Nanobody variants against a PsiF repeat-containing protein

Target, a PsiF repeat-containing protein or one domain of it: MNKRPPLSLIAAFFVAGLAVSPGHAQAPVPCEDMLKDLRAKMTTAKLSDADKAKVQALEAKGVERCNADDDKRANEFFTQALKVLGN

Starting nanobody (VHH): EVQLVESGGGLVQAGGSLRLSCAASGFTSPIDYMDWYRQAPGKQRVVVASISSGGEPDYSNSVKGRFTISRDNAKNTVYLQMNSLKPEDTAVYYCAALLFTAGFTVSEYWGQGTQVTVSS

The site was a mostly helical surface running from target K54 to V84. It combined basic side chains (K61, R65, R73), acidic ones (E64, E76, and D69 and D70 in a loop) and nonpolar ones (L58, F77, V84). The binder met it with all three CDRs and several framework residues. Numbering is sequential along each chain and follows no antibody scheme. Every structure and every effect on binding came from computation, not experiment. Each design was made from the best so far, called the incumbent.

1. S50T/F104L changed CDR2 S50, which hydrogen-bonded to target R73, and CDR3 F104, which lay against target Q80, K83 and V84. Predicted binding worsened, and the pair was dropped. The complex could not be modelled reliably, so contacts offered no explanation, and neither edit could be blamed from this design alone.

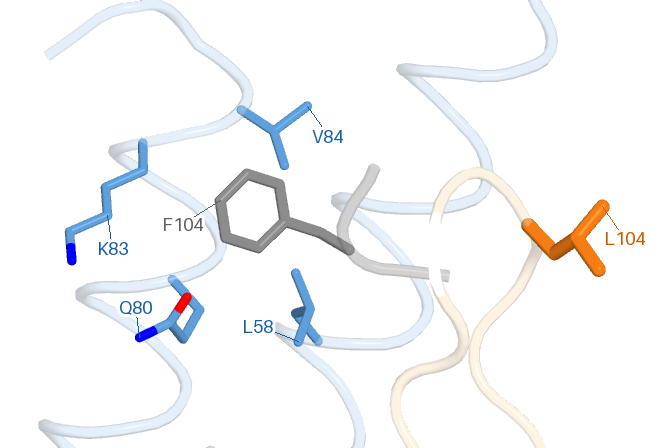
F104L laid onto the earlier pose, with the old side chain gray, the new one orange, and target L58, Q80, K83 and V84 blue. Each close-up shows one of several predicted models, with close polar atoms joined by dashes; the text goes by what most predictions agree on, which may be fewer bonds.

2. S50W put a large indole in place of the serine that bonded to target R73. Following this edit, the target was predicted to be bound far worse than by the incumbent, and S50 stayed. No dependable pose emerged, but tryptophan may have been hard to fit into a space suited to serine.

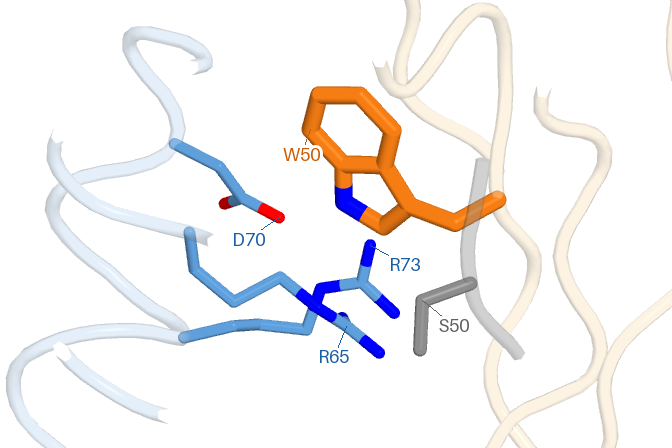
S50W with target R65, D70 and R73.

3. L98F enlarged a CDR3 leucine that rested on target K61 and F77. Introducing it lowered the computed affinity, so leucine was retained. The binder's placement was uncertain; possibly a rigid ring fitted here less well than a branched chain.

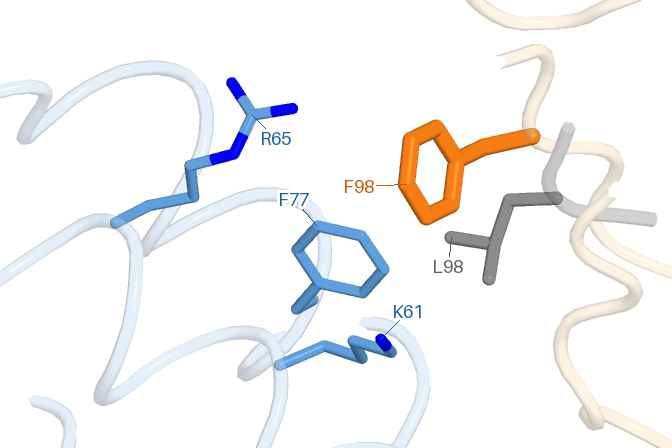
L98F with target K61, R65 and F77.

4. D58S replaced a CDR2 aspartate that touched target D70 and R73, its negative charge close to that of D70. Modelled binding improved, and this design became the incumbent. S58 hydrogen-bonded to both target residues and still lay against R73. The hydroxyl probably relieved repulsion while serving an acidic and a basic neighbour at once.

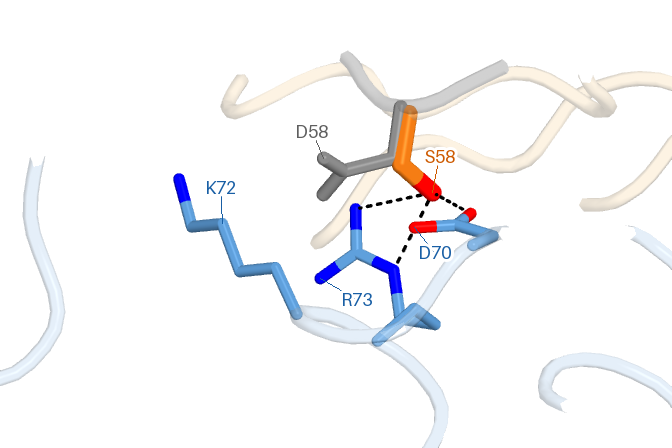
D58S with target D70, K72 and R73.

5. F104L, now made alone, removed the CDR3 ring that contacted target Q80, K83 and V84. The target was predicted to be bound better than by the incumbent, and the edit was carried forward. L104 only grazed target A50 and K54, but backbone hydrogen bonds appeared between binder Y59 and target D70, and between binder F100 and target K54. The benefit may therefore have come from the interface settling differently. It also cast suspicion on S50T in the first design, although the background differed.

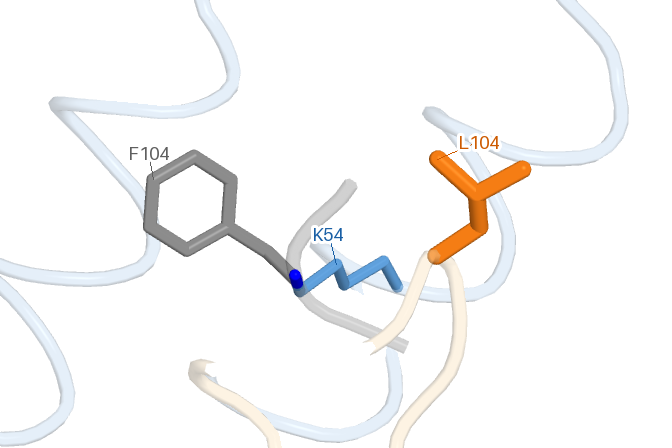
F104L with target K54, the old binder laid onto the new pose.

6. E108Q neutralized the CDR3 glutamate that formed a salt bridge with target K61. The edit kept the expected affinity about level and was not adopted. Q108 hydrogen-bonded to K61, while binder Y37 lost its bond to that lysine. A neutral polar partner was apparently sufficient.

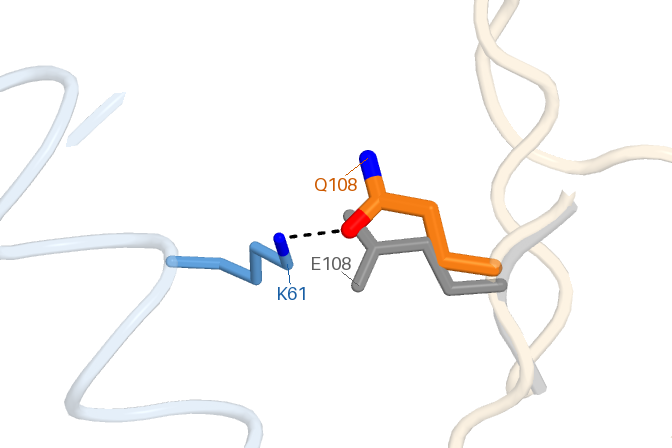
E108Q with target K61.

7. P30A altered a CDR1 proline with no lasting target contact. Predicted binding held, and the incumbent stood. Alanine made no steady contact either, suggesting that the interface depended little on proline's stiffness here.

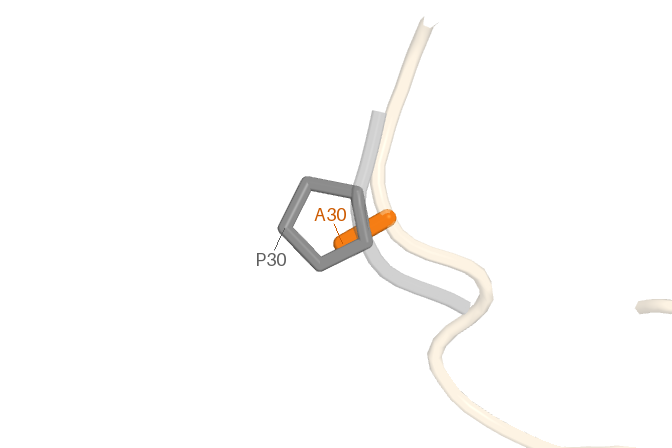
P30A, with no target residue close enough to draw.

8. E56T replaced a CDR2 glutamate that had a salt bridge to target K72 and a backbone hydrogen bond to target R73. In the model, the target was bound about as well as by the incumbent, which was retained. T56 preserved only the backbone bond, so the salt bridge seemed to contribute little.

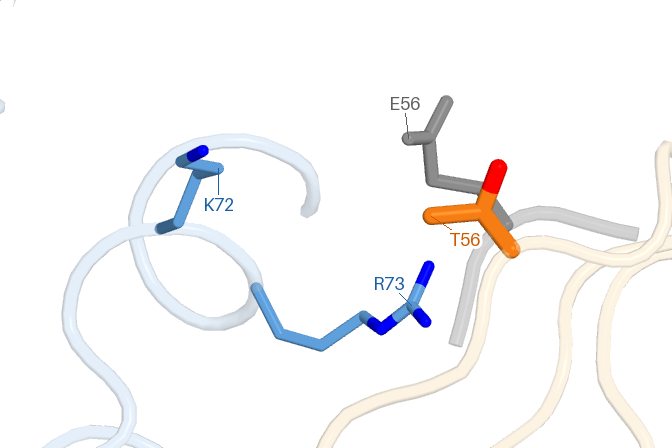
E56T with target K72 and R73.

9. F100I/T101D changed adjacent CDR3 residues. F100 leaned on target L58 and Q80 and made a backbone hydrogen bond to target K54, whereas T101 had no steady partner. Introducing the pair raised the predicted affinity, and both edits were kept. I100 sat against target F77, and binder L104 now reached target K83 and V84, although binder Y59 lost its backbone bond to target D70. D101 made no stable contact. Rearranged nonpolar packing was a plausible cause, but the edits were not separated, and the added charge could also have mattered.

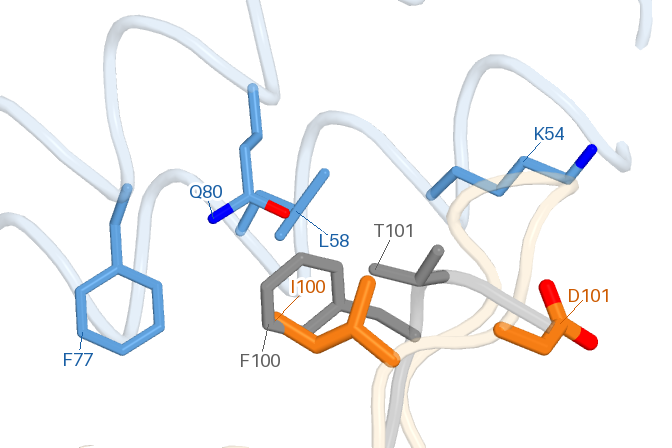
F100I/T101D with target K54, L58, F77 and Q80.

10. S50W/Y59G replaced the serine bonded to target R73 and a CDR2 tyrosine that only brushed target A68 and D70. Computed binding worsened, and the incumbent remained. W50 pressed against target R65, A68, D70 and R73 and hydrogen-bonded to D70. Binder E56 traded its backbone bond to R73 for a salt bridge, and binder N61 gained a bond to target D69. However, binder S58 and S60 lost their packing against R73 and A68, respectively. The indole seemingly made its contacts at its neighbours' expense, though the glycine may have shared the blame.

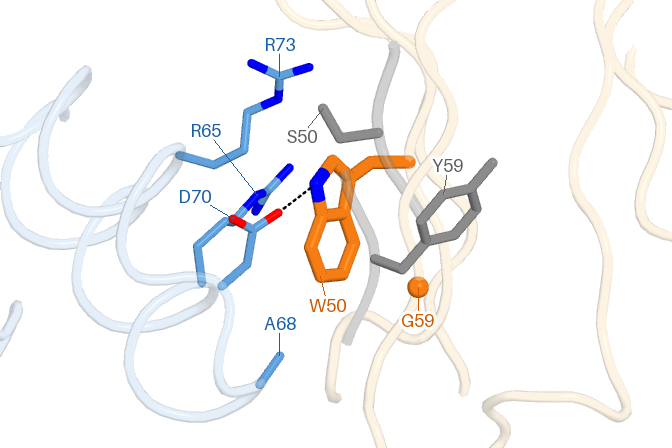
S50W/Y59G with target R65, A68, D70 and R73.

11. D35G/S58R removed the CDR1 aspartate salt-bridged to target R65 and the serine bonded to target D70 and R73. Following these edits, the target was expected to be bound far worse than by the incumbent, and both were discarded. No trustworthy pose was obtained. Losing an acid and adding a base near target arginines could each have been costly.

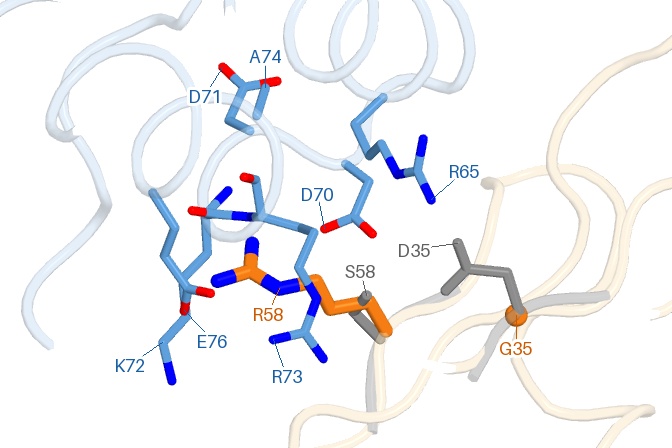
D35G/S58R laid onto the earlier pose, with target residues including R65, D70 and R73.

12. S58K put lysine in place of that same serine between target D70 and R73. It lowered the modelled affinity, so S58 stayed. K58 touched R73 but made neither hydrogen bond. Binder Y33, Y37 and E56 also lost bonds to target E76, R65 and R73, respectively, and binder E108 came near the like-charged target E64. Since aspartate had also fared worse than serine, the position appeared to suit a small, neutral hydrogen-bonding group.

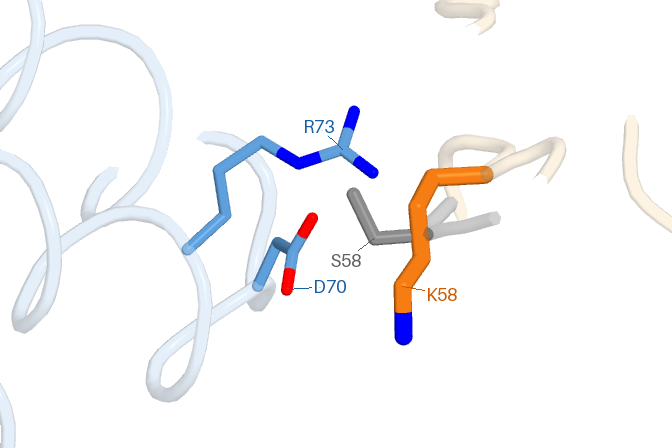
S58K with target D70 and R73.

13. M34L exchanged a CDR1 methionine that had no persistent contact with the target. Predicted binding was essentially unchanged, and the edit was left out. Leucine also lacked a target partner and presumably filled a similar nonpolar role within the nanobody.

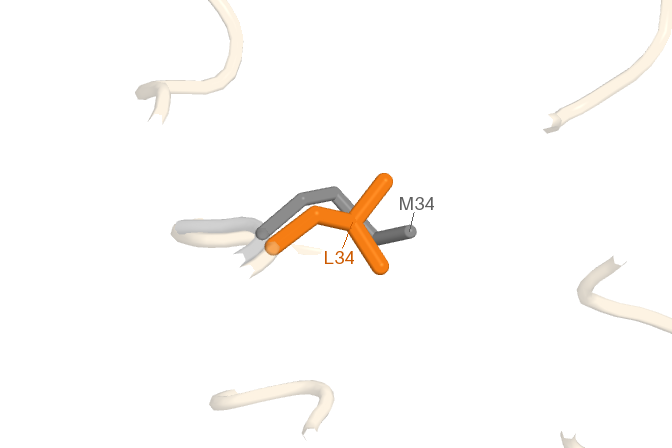
M34L, with no target residue near enough to show.

14. I100H placed an imidazole where isoleucine rested on target F77. The target was predicted to be bound far worse than by the incumbent, so I100 remained. H100 made only glancing contact with target Q80, and the pose shifted. Binder Y37 lost its hydrogen bonds to target K61 and E64, along with its packing against E64. Phenylalanine and isoleucine had both been accommodated, so histidine was probably too polar to anchor the loop.

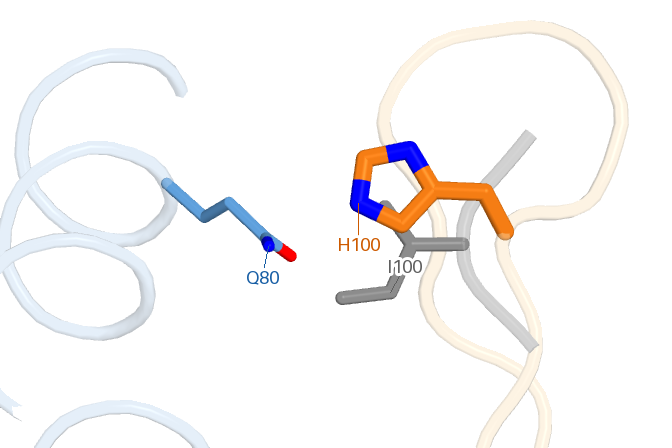
I100H with target Q80, the old binder laid onto the new pose.

15. S50K substituted a long, positive side chain for the serine bonded to target R73. Introducing it sharply lowered the computed affinity, and it was rejected. The model gave no reliable arrangement. Crowding would fit all the replacements tried here, and lysine may have added repulsion from target R65 and R73.

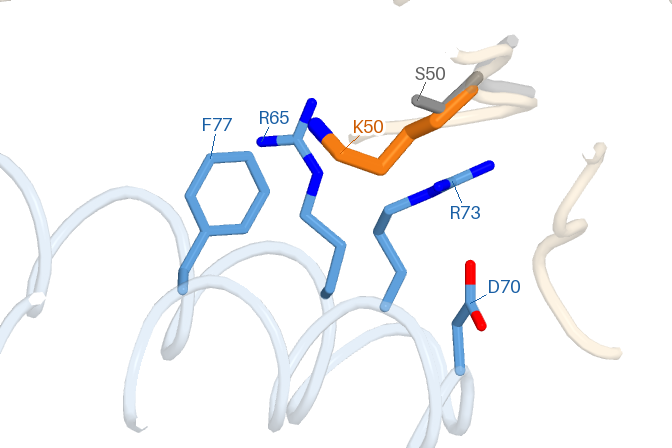
S50K laid onto the earlier pose, with target R65, D70, R73 and F77.

16. S52D added a charge at a CDR2 serine that lightly touched target R73. Modelled binding held, leaving the incumbent in place. D52 formed a salt bridge with R73 but also approached target E76, so attraction and repulsion may have cancelled.

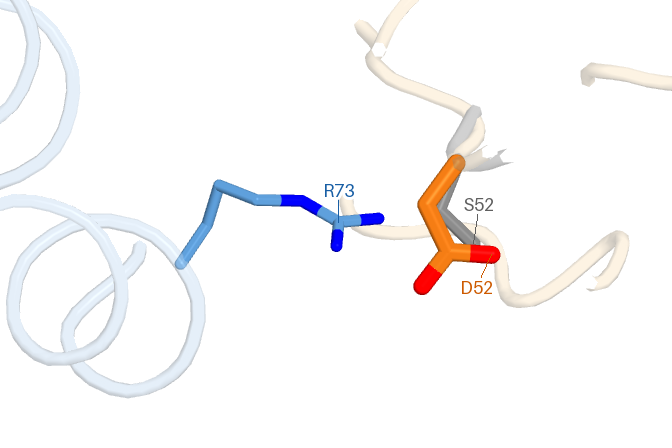
S52D with target R73.

17. S52D/A102P combined that edit at the fringe of target R73 with a change to a CDR3 alanine lacking steady contacts. The target was expected to be bound about as well as by the incumbent, and neither edit was kept. D52 again paired with R73 near target E76, while P102 found no regular partner. Comparison with S52D alone suggested that the loop simply tolerated proline.

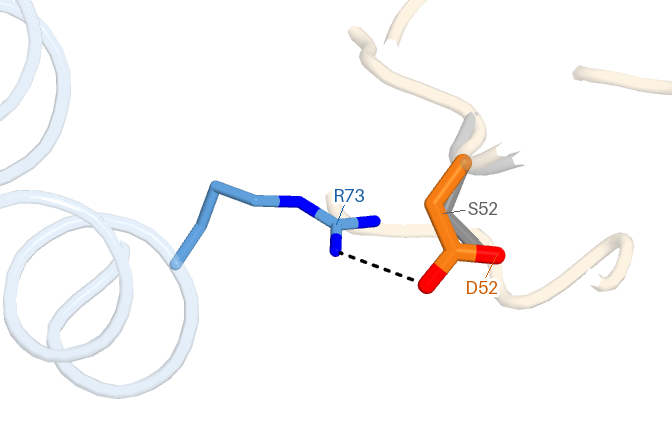
S52D, from the S52D/A102P design, with target R73.

The best design carried D58S/F100I/T101D/F104L. It was predicted to bind far better than the start, and its interface was modelled with confidence.

Final sequence: EVQLVESGGGLVQAGGSLRLSCAASGFTSPIDYMDWYRQAPGKQRVVVASISSGGEPSYSNSVKGRFTISRDNAKNTVYLQMNSLKPEDTAVYYCAALLIDAGLTVSEYWGQGTQVTVSS

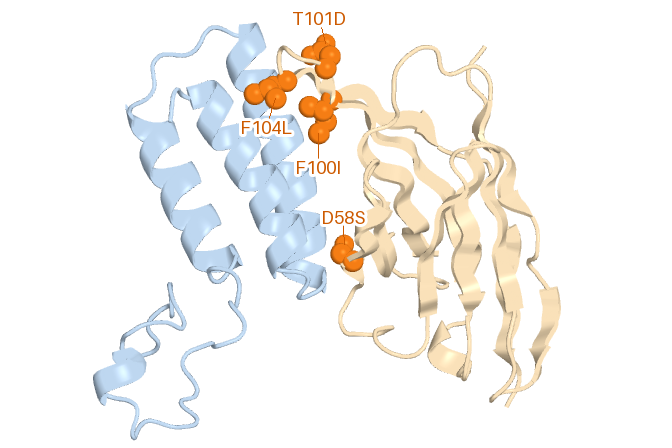
The whole final complex, with the target pale blue, the binder pale orange and the side chains that differ from the start as orange spheres.

Around target D70 and R73, the predictions favored small, neutral hydrogen-bonding side chains, with serine at binder positions 50 and 58. The surrounding polar network joined binder D35 to target R65, binder Y37 to target K61, E64 and R65, and binder Y33 to target E76. Framework V47, S60 and N61 extended the contact, though none of these supporting residues was edited alone. At binder positions 56 and 108, neutral polar residues served about as well as glutamate.

In CDR3, the predictions favored aliphatic side chains: L98 and I100 against target F77, and L104 against target K83 and V84, alongside the unedited V106 on target A57 and L58. They argued against bulk at binder position 50, either charge at 58, phenylalanine at 98 and histidine at 100. On this surface of mixed charges, an extra salt bridge brought no predicted gain when it also put like charges side by side.